# Designing an antibody Fv against a Mesonia META domain protein

Our target is a META domain-containing protein from Mesonia: MKNIGLVLIVMVFSVFGCKSPKEAVAELQSGKYDIVSINGEEIDDKAQVDINFNTEASRVTGSAGCNKYTASYTVENGMLEVKQAAVTKMSCMFMSIETQFLKAMSQVKSYKYKEDMILLLDENKNVILKGKK

Our starting Fv, with VH and VL each numbered sequentially: VH: DVQLQESGPSLVKPSQTLSLTCSVTGDSIALKQWSWIRKFPGNRLEYMGYVLAEEVTDYNPSLKSRISITRDTSKNQYYLDLNSVTTEDTATYYCANEGLDYWGQGTLVTVSA VL: DIVLTQSPATLSVTPGNSVSLSCRASQSVQNALHWYQQKSHESPRLLIKYASELHSGIPSRFSGSGSGTDFTLSINSVETEDFGMYFCQQFFNKRITFGGGTKLEIK

Computed backbone of the complex, before any changes:
């Protein structure tokens, strides 16, 4: 039995891949935004739906149309999750808008800034809320 | 199932602060709206205001910033402070839950020299 | 503020008869109106929610109707335990208000 020592050169390739340029995710900033659309539909500005982020307390507050609301949120690497909101118990002519807004808020998974607007996105990256400064 | 109980002084002198406590059992106060209402002699009811969270309150403008409603979730209590009282603040004070379907028994507060 | 005007101020009735109490709002509150009973030395008791929905545990002789600005509380066959004050309350828009009340008393 002849042992033939053949040195198999195993080439370890250092793959110098071109990483896509890192897209910086803007840090969520405190501030108030007036909601102008829900699920792609403009809303009546008389409803006065808004979102006020407080990043020091990790709280979001505002008017949902007929009611005031407050909730905690978590944010990490551009991901944003709004926890169950506490909501007052009033009625008014904007209850349909309010229901749509609160549902959309519960579906938010991320955000991005565009000009003077914040865009809130669902898990499929659809824009479900647009807020204007 | 939800029970509310007012406590505090029954007699307050003019210019003093009226301070009341509402103790809540059978529900947590943390994620709900909690109210104060008063009934004057002559059976007129007045909604005074609510606390939803430390950053979310609303008060009847007729109270002219004399009112503060606060809470302590660790004690499951919320509070009414009414500053600079006069005899016109003599009333029965009620605490109530978010739907106003559960009320405390009420506490009569007399403002008298 | 939305003013709620209740009428009559006092209503005298013999037990067994039926009555209707009126609440009129200064502007539309849609169905955002509740009715309460308050007997002497007791807290207000919720009777009717959203203008017409009977609250749990309330006798079926109580009913509510109306929407917008004109609301009615009806009591079929008044019983002696029904005497006391009745208030309407609205929760439309920014601030809760109460009506001035109707006193239901024995005739």
């Amino acid at each position: 039995m002849k042992n033939i020592g053949l040195v198999l050169i195993v080439m370890v390739f250092s793959v110098f891949g071109c990483k896509s340029p890192k897209e910086a995710v803007a840090e969520l900033q405190s501030g108030k935004y007036d909601i102008v659309s829900i699920n792609g539909e403009e809303i009546d500005d008389k409803a006065q739906v808004d979102i006020n982020f407080n990043t020091e307390a990790s709280r979001v507050t505002g008017s949902a149309g007929c009611n005031k609301y407050t909730a905690s949120y978590t944010v990490e690497n551009g991901m944003l999750e709004v926890k169950q909101a506490a909501v007052t118990k009033m009625s008014c002519m904007f209850m349909s808008i309010e229901t749509q807004f609160l549902k959309a808020m519960s579906q938010v998974k991320s955000y991005k800034y565009k000009e003077d607007m914040i865009l809130l996105l669902d898990e499929n990256k659809n824009v479900i809320l647009k807020g204007k400064k | 199932d939800v029970q509310l109980q007012e406590s505090g002084p029954s007699l307050v002198k003019p210019s003093q602060t009226l301070s009341l406590t509402c103790s809540v059992t059978g529900d947590s106060i943390a994620l709900k709206q909690w109210s104060w209402i008063r009934k004057f002699p002559g059976n007129r009811l007045e909604y005074m205001g609510y606390v939803l969270a430390e950053e979310v309150t609303d008060y009847n403008p007729s109270l002219k910033s004399r009112i503060s409603i606060t809470r302590d979730t660790s004690k499951n209590q919320y509070y009414l402070d009414l500053n600079s009282v006069t005899t016109e603040d003599t009333a029965t004070y009620y605490c109530a839950n978010e739907g106003l379907d559960y009320w405390g028994q009420g506490t009569l507060v007399t403002v008298s020299a | 503020d939305i003013v709620l005007t209740q009428s009559p101020a006092t209503l005298s009735v013999t037990p067994g008869n039926s009555v209707s109490l009126s609440c009129r709002a200064s502007q539309s509150v849609q169905n955002a109106l509740h009715w309460y009973q308050q007997k002497s030395h007791e807290s207000p008791r919720l009777l009717i929610k959203y203008a017409s929905e009977l609250h749990s545990g309330i006798p079926s002789r109580f009913s509510g109707s109306g929407s917008g600005t004109d609301f009615t509380l009806s009591i079929n066959s008044v019983e002696t335990e029904d005497f006391g004050m009745y208030f309407c309350q609205q929760f439309f828009n920014k601030r809760i208000t109460f009506g001035g009340g109707t006193k239901l008393e024995i005739k």

All structures and binding changes here come from computer modelling, not from measurement.

## VL Lys94Gly

We begin in CDR-L3, where Lys94 only grazes the target's Met90, and we swap it for glycine. The predicted verdict is neutral for binding. Glycine keeps the same faint contact, so the lysine side chain probably contributes little. The starting Fv remains our working design.

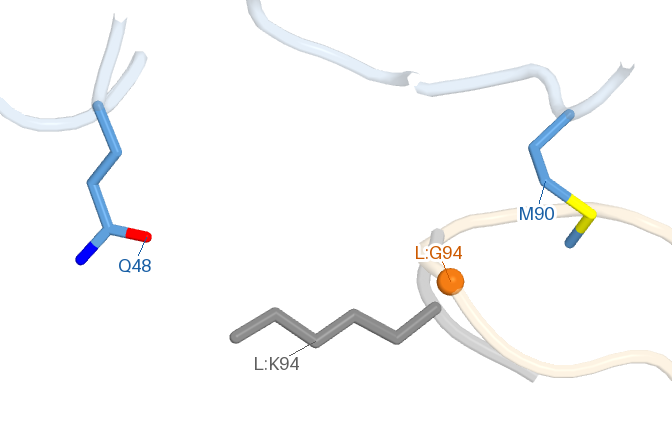
VL Lys94Gly near target Gln48 and Met90, with the old side chain gray, the new one orange and target residues blue. The close-ups each come from a single predicted structure, whose polar contacts are dashed; the discussion ignores those that don't recur across predictions.

## VH Leu31Trp

In CDR-H1, Leu31 rests against the target's Ala86. From the model, it seems that the Leu31Trp variant binds less strongly than the working design. Tryptophan lies against target Arg59 instead, and VH Thr57 gains a backbone hydrogen bond to target Lys68. The large ring may fit poorly beside Ala86, so leucine stays.

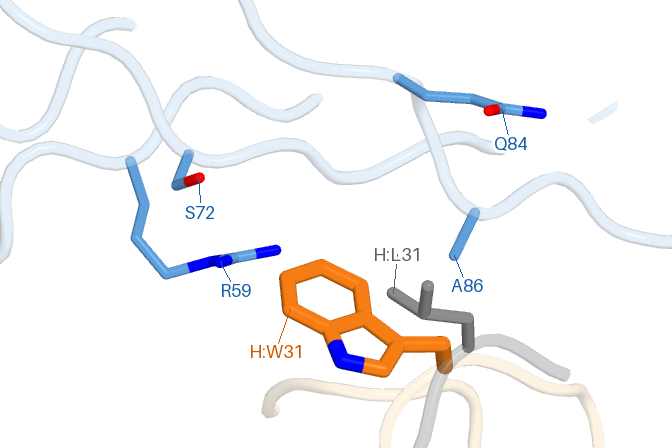
VH Leu31Trp with target Arg59, Gln84 and Ala86.

## VH Leu31Phe

Now we give that same neighbor of target Ala86 a phenylalanine. This variant's predicted binding parallels that of the working design. The ring only brushes Ala86, yet appears to be tolerated better than the bulkier tryptophan. We keep leucine.

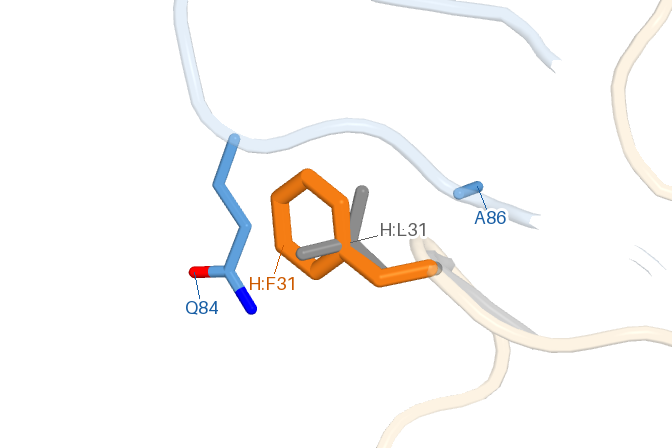
VH Leu31Phe with target Gln84 and Ala86.

## VH Glu55Gly

Glu55, in CDR-H2, meets the target's strands: it forms a salt bridge with Arg59, leans on Thr61 and hydrogen-bonds to Thr70. When Glu55Gly is applied, predicted binding weakens sharply. The model cannot place this variant with confidence. Glycine offers neither charge nor reach, so we infer that glutamate is an anchor, and we retain it.

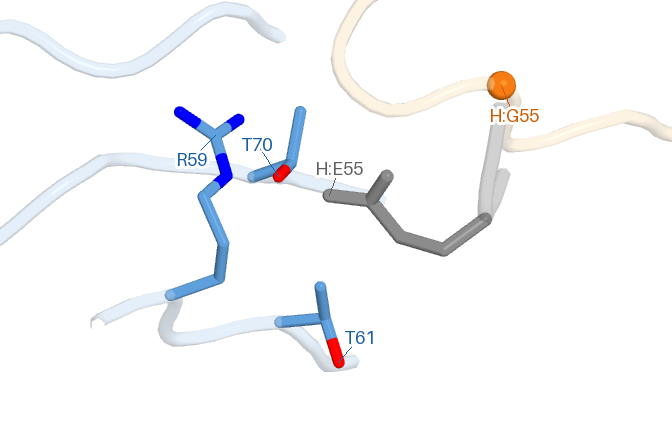
VH Glu55Gly, laid onto the earlier design's pose, with target Arg59, Thr61 and Thr70.

## VL Phe91Leu

Phe91, in CDR-L3, sits against the target's Met90 and Ser91 and shares a backbone-to-backbone hydrogen bond with that serine. Introducing Phe91Leu raises the predicted affinity. Leucine keeps the hydrogen bond and the Met90 contact, but no longer presses on Ser91. A smaller hydrophobic group may settle more easily beside methionine, though the contacts don't establish this. The variant becomes our working design.

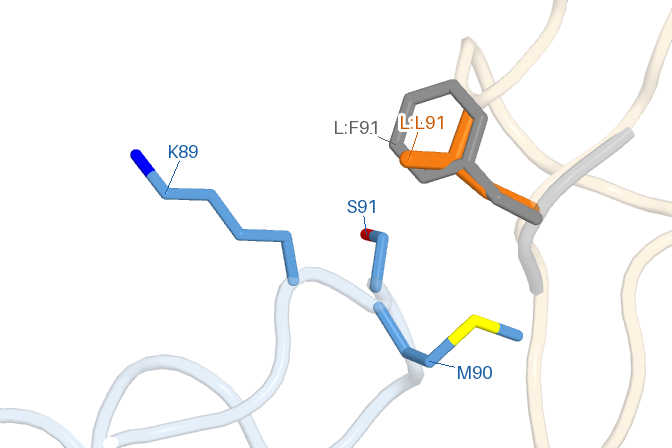
VL Phe91Leu with target Lys89, Met90 and Ser91.

## VH Leu31Gly

Back at Leu31, we remove the side chain that covers target Ala86. The computed verdict is strongly destabilizing for binding, and no reliable pose emerges. Taken with the aromatic variants, this suggests that the position needs a hydrophobic side chain of moderate size. Leucine stays.

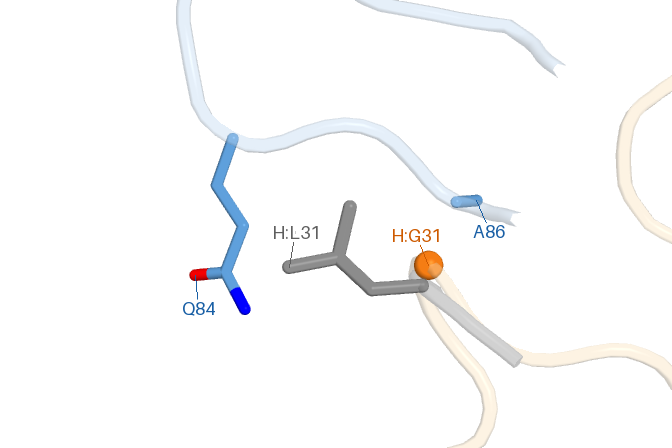
VH Leu31Gly, laid onto the earlier design's pose, with target Gln84 and Ala86.

## VH Thr57Tyr

Thr57, in CDR-H2, has only a glancing contact with the target's Lys68. It seems from the prediction that the Thr57Tyr variant binds more strongly than the working design. Yet tyrosine makes no consistent contact with the target, so the contacts leave this gain unexplained. We carry it forward.

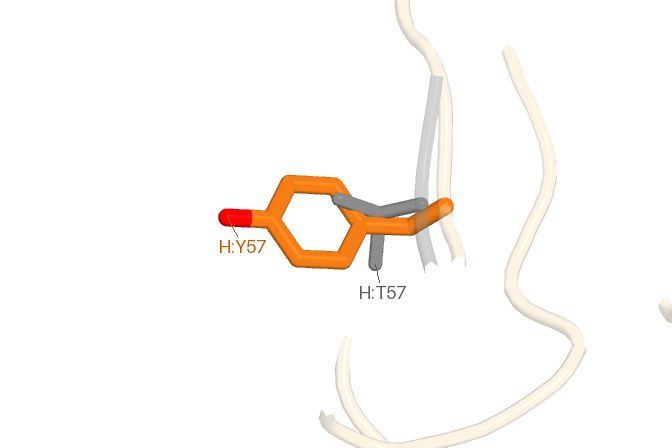
VH Thr57Tyr, with no target residue close enough to be drawn.

## VL Ile96Arg

In CDR-L3, Ile96 lies against the target's Met90. In predicted binding, the Ile96Arg variant outperforms the working design. Arginine still touches Met90 and adds a hydrogen bond to the backbone of target Lys89. Its long hydrocarbon stem can probably stand in for isoleucine while its tip supplies a donor. Arg96 joins the working design.

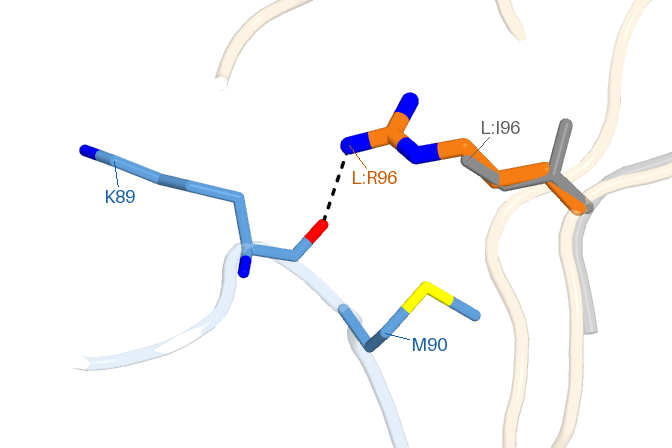
VL Ile96Arg with target Lys89 and Met90.

## VH Leu52Tyr

Leu52, in CDR-H2, nestles between the target's strand residues Tyr69 and Thr70 and its loop residues Ala86, Val87 and Thr88. With Leu52Tyr applied, binding is expected to weaken greatly. The model finds no dependable arrangement for the complex. A long, rigid ring may not fit a space that suits leucine, which we keep.

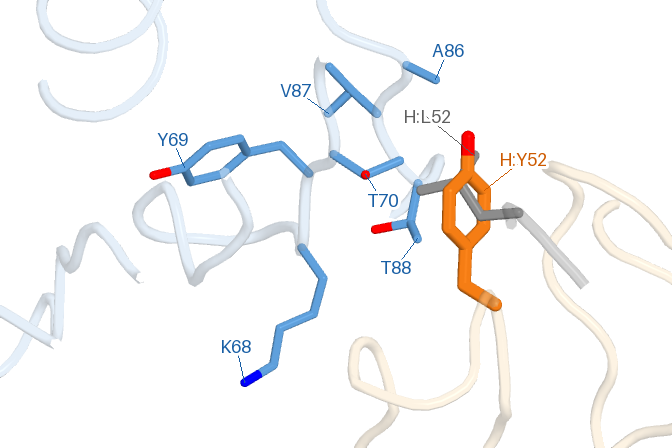
VH Leu52Tyr with target Tyr69, Thr70, Ala86, Val87 and Thr88.

## VH Val56His

Nearby, Val56 rests on the target's strands at Thr61, Lys68 and Thr70. Introducing Val56His lowers the predicted affinity by a wide margin, and the pose becomes uncertain. Histidine is larger and more polar than valine, and either property could spoil close packing here. Valine stays.

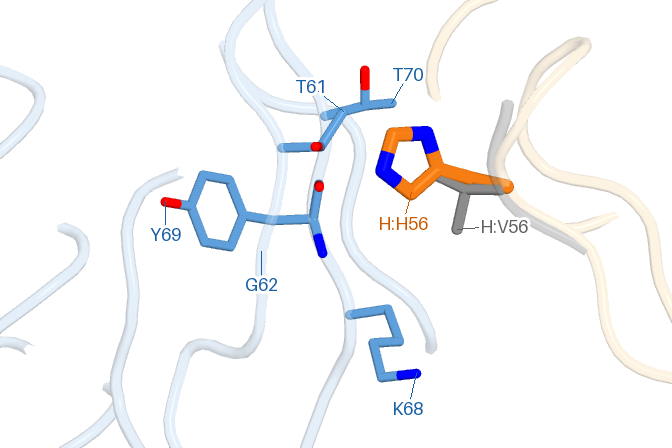
VH Val56His, laid onto the earlier design's pose, with target Thr61, Lys68 and Thr70.

## VH Gly99Asp

Gly99, in CDR-H3, has no lasting contact with the target, and we change it to aspartate. The modelled verdict is stabilizing for binding. Asp99 forms a salt bridge with the target's Lys89, and its neighbor VH Glu98 now does too. Flanking a positive side chain with carboxylates is the likely benefit. We adopt this mutation.

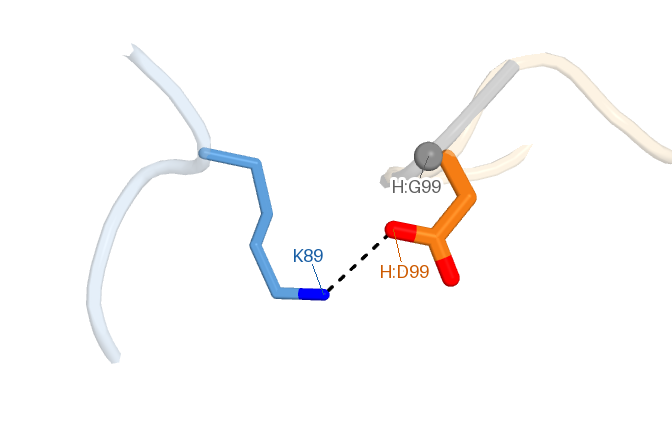
VH Gly99Asp with target Lys89.

## VH Leu52Ile

We return to Leu52, which now touches target Thr70, Ala86, Val87 and Thr88. The Leu52Ile variant seems, in the model, to bind less strongly than the working design. Isoleucine holds the loop residues but loses Thr70. It is the same size as leucine and branches closer to the backbone, so shape probably matters here. We keep leucine.

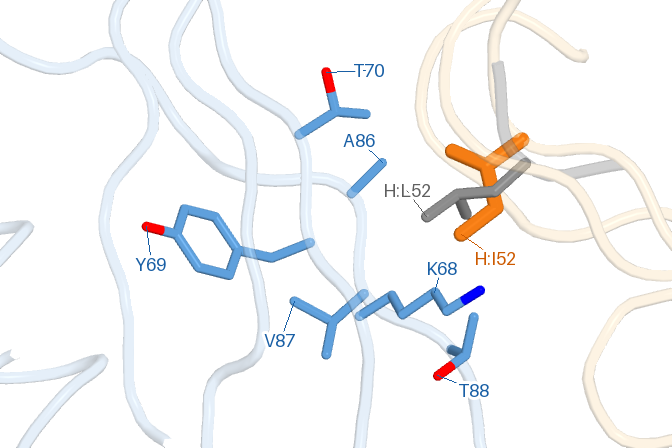
VH Leu52Ile with target Thr70, Ala86, Val87 and Thr88.

## VH Leu52His

Next, histidine replaces the leucine spanning target Thr70 and the Ala86 to Thr88 loop. This variant's predicted binding badly underperforms the working design. Histidine also keeps the loop and loses Thr70. In addition, VH Glu55 lets go of target Arg59, Thr61 and Thr70. A poor fit at position 52 may unseat that anchor, so Leu52 remains.

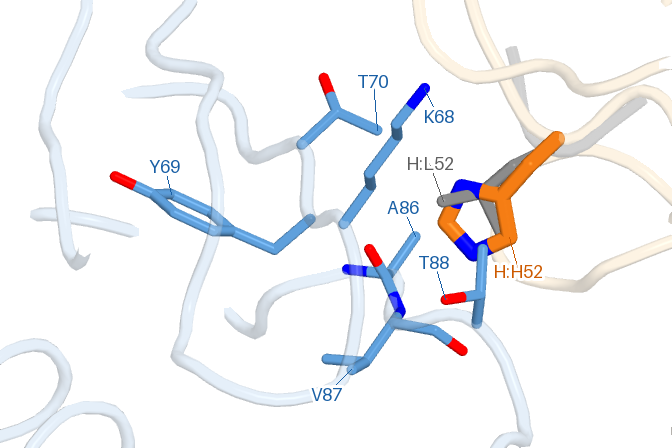
VH Leu52His with target Thr70, Ala86, Val87 and Thr88.

## VL Arg96Tyr

Arg96 touches the target's Met90 and hydrogen-bonds to the backbone of its Lys89. When Arg96Tyr is applied, predicted binding stays about the same. Tyrosine preserves both interactions and also leans on Lys89. Elsewhere, VH Leu31 picks up target Gln84, while VH Glu98 loses its salt bridge to Lys89. Position 96 apparently needs packing and a donor more than a positive charge. We stay with arginine.

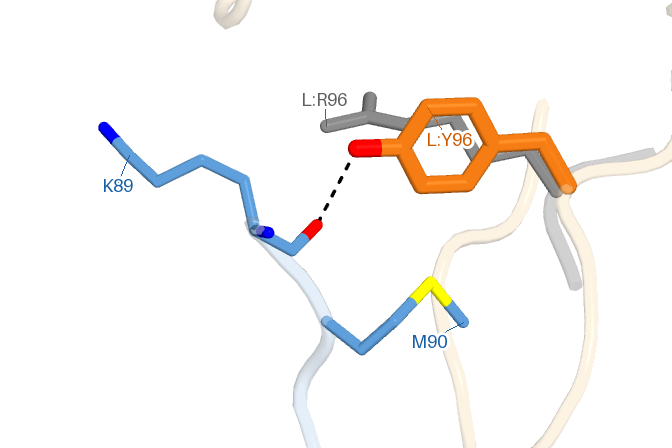
VL Arg96Tyr with target Lys89 and Met90.

## The resulting design

The best design overall carries VH Thr57Tyr + Gly99Asp and VL Phe91Leu + Ile96Arg. It is predicted to bind far better than the starting Fv, with a confidently modelled interface.

Its sequence is: VH: DVQLQESGPSLVKPSQTLSLTCSVTGDSIALKQWSWIRKFPGNRLEYMGYVLAEEVYDYNPSLKSRISITRDTSKNQYYLDLNSVTTEDTATYYCANEDLDYWGQGTLVTVSA VL: DIVLTQSPATLSVTPGNSVSLSCRASQSVQNALHWYQQKSHESPRLLIKYASELHSGIPSRFSGSGSGTDFTLSINSVETEDFGMYFCQQLFNKRRTFGGGTKLEIK

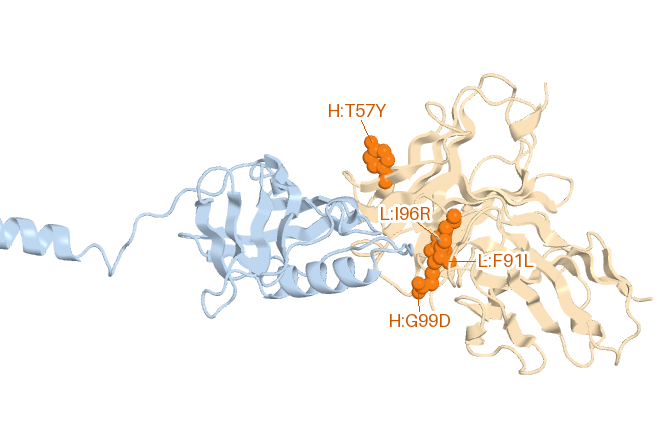
The final complex, with the target pale blue, the binder pale orange and side chains that differ from the start as orange spheres.

## What this target wants from a binder

On the target's strands, the predictions favor glutamate at VH 55 to pair with Arg59 and hydrogen-bond to Thr70, with a compact valine at VH 56. They favor leucine at VH 52, spanning target Thr70 and the adjoining loop, and a moderately sized hydrophobic residue at VH 31, beside target Ala86.

Further along that loop, they favor acidic residues at VH 98 and 99 for target Lys89. Target Met90 suits leucine at VL 91 and, at VL 96, an arginine or tyrosine that also hydrogen-bonds to the Lys89 backbone. VH Gln33 and Tyr50 cover target Thr88, while VL Phe92 and Asn93 engage target Ser91, though none of these was varied. Tyrosine at VH 57 is favored for unclear reasons.

The predictions argue against glycine at VH 31 or 55, tryptophan at VH 31, histidine at VH 56, and tyrosine, histidine or even isoleucine at VH 52.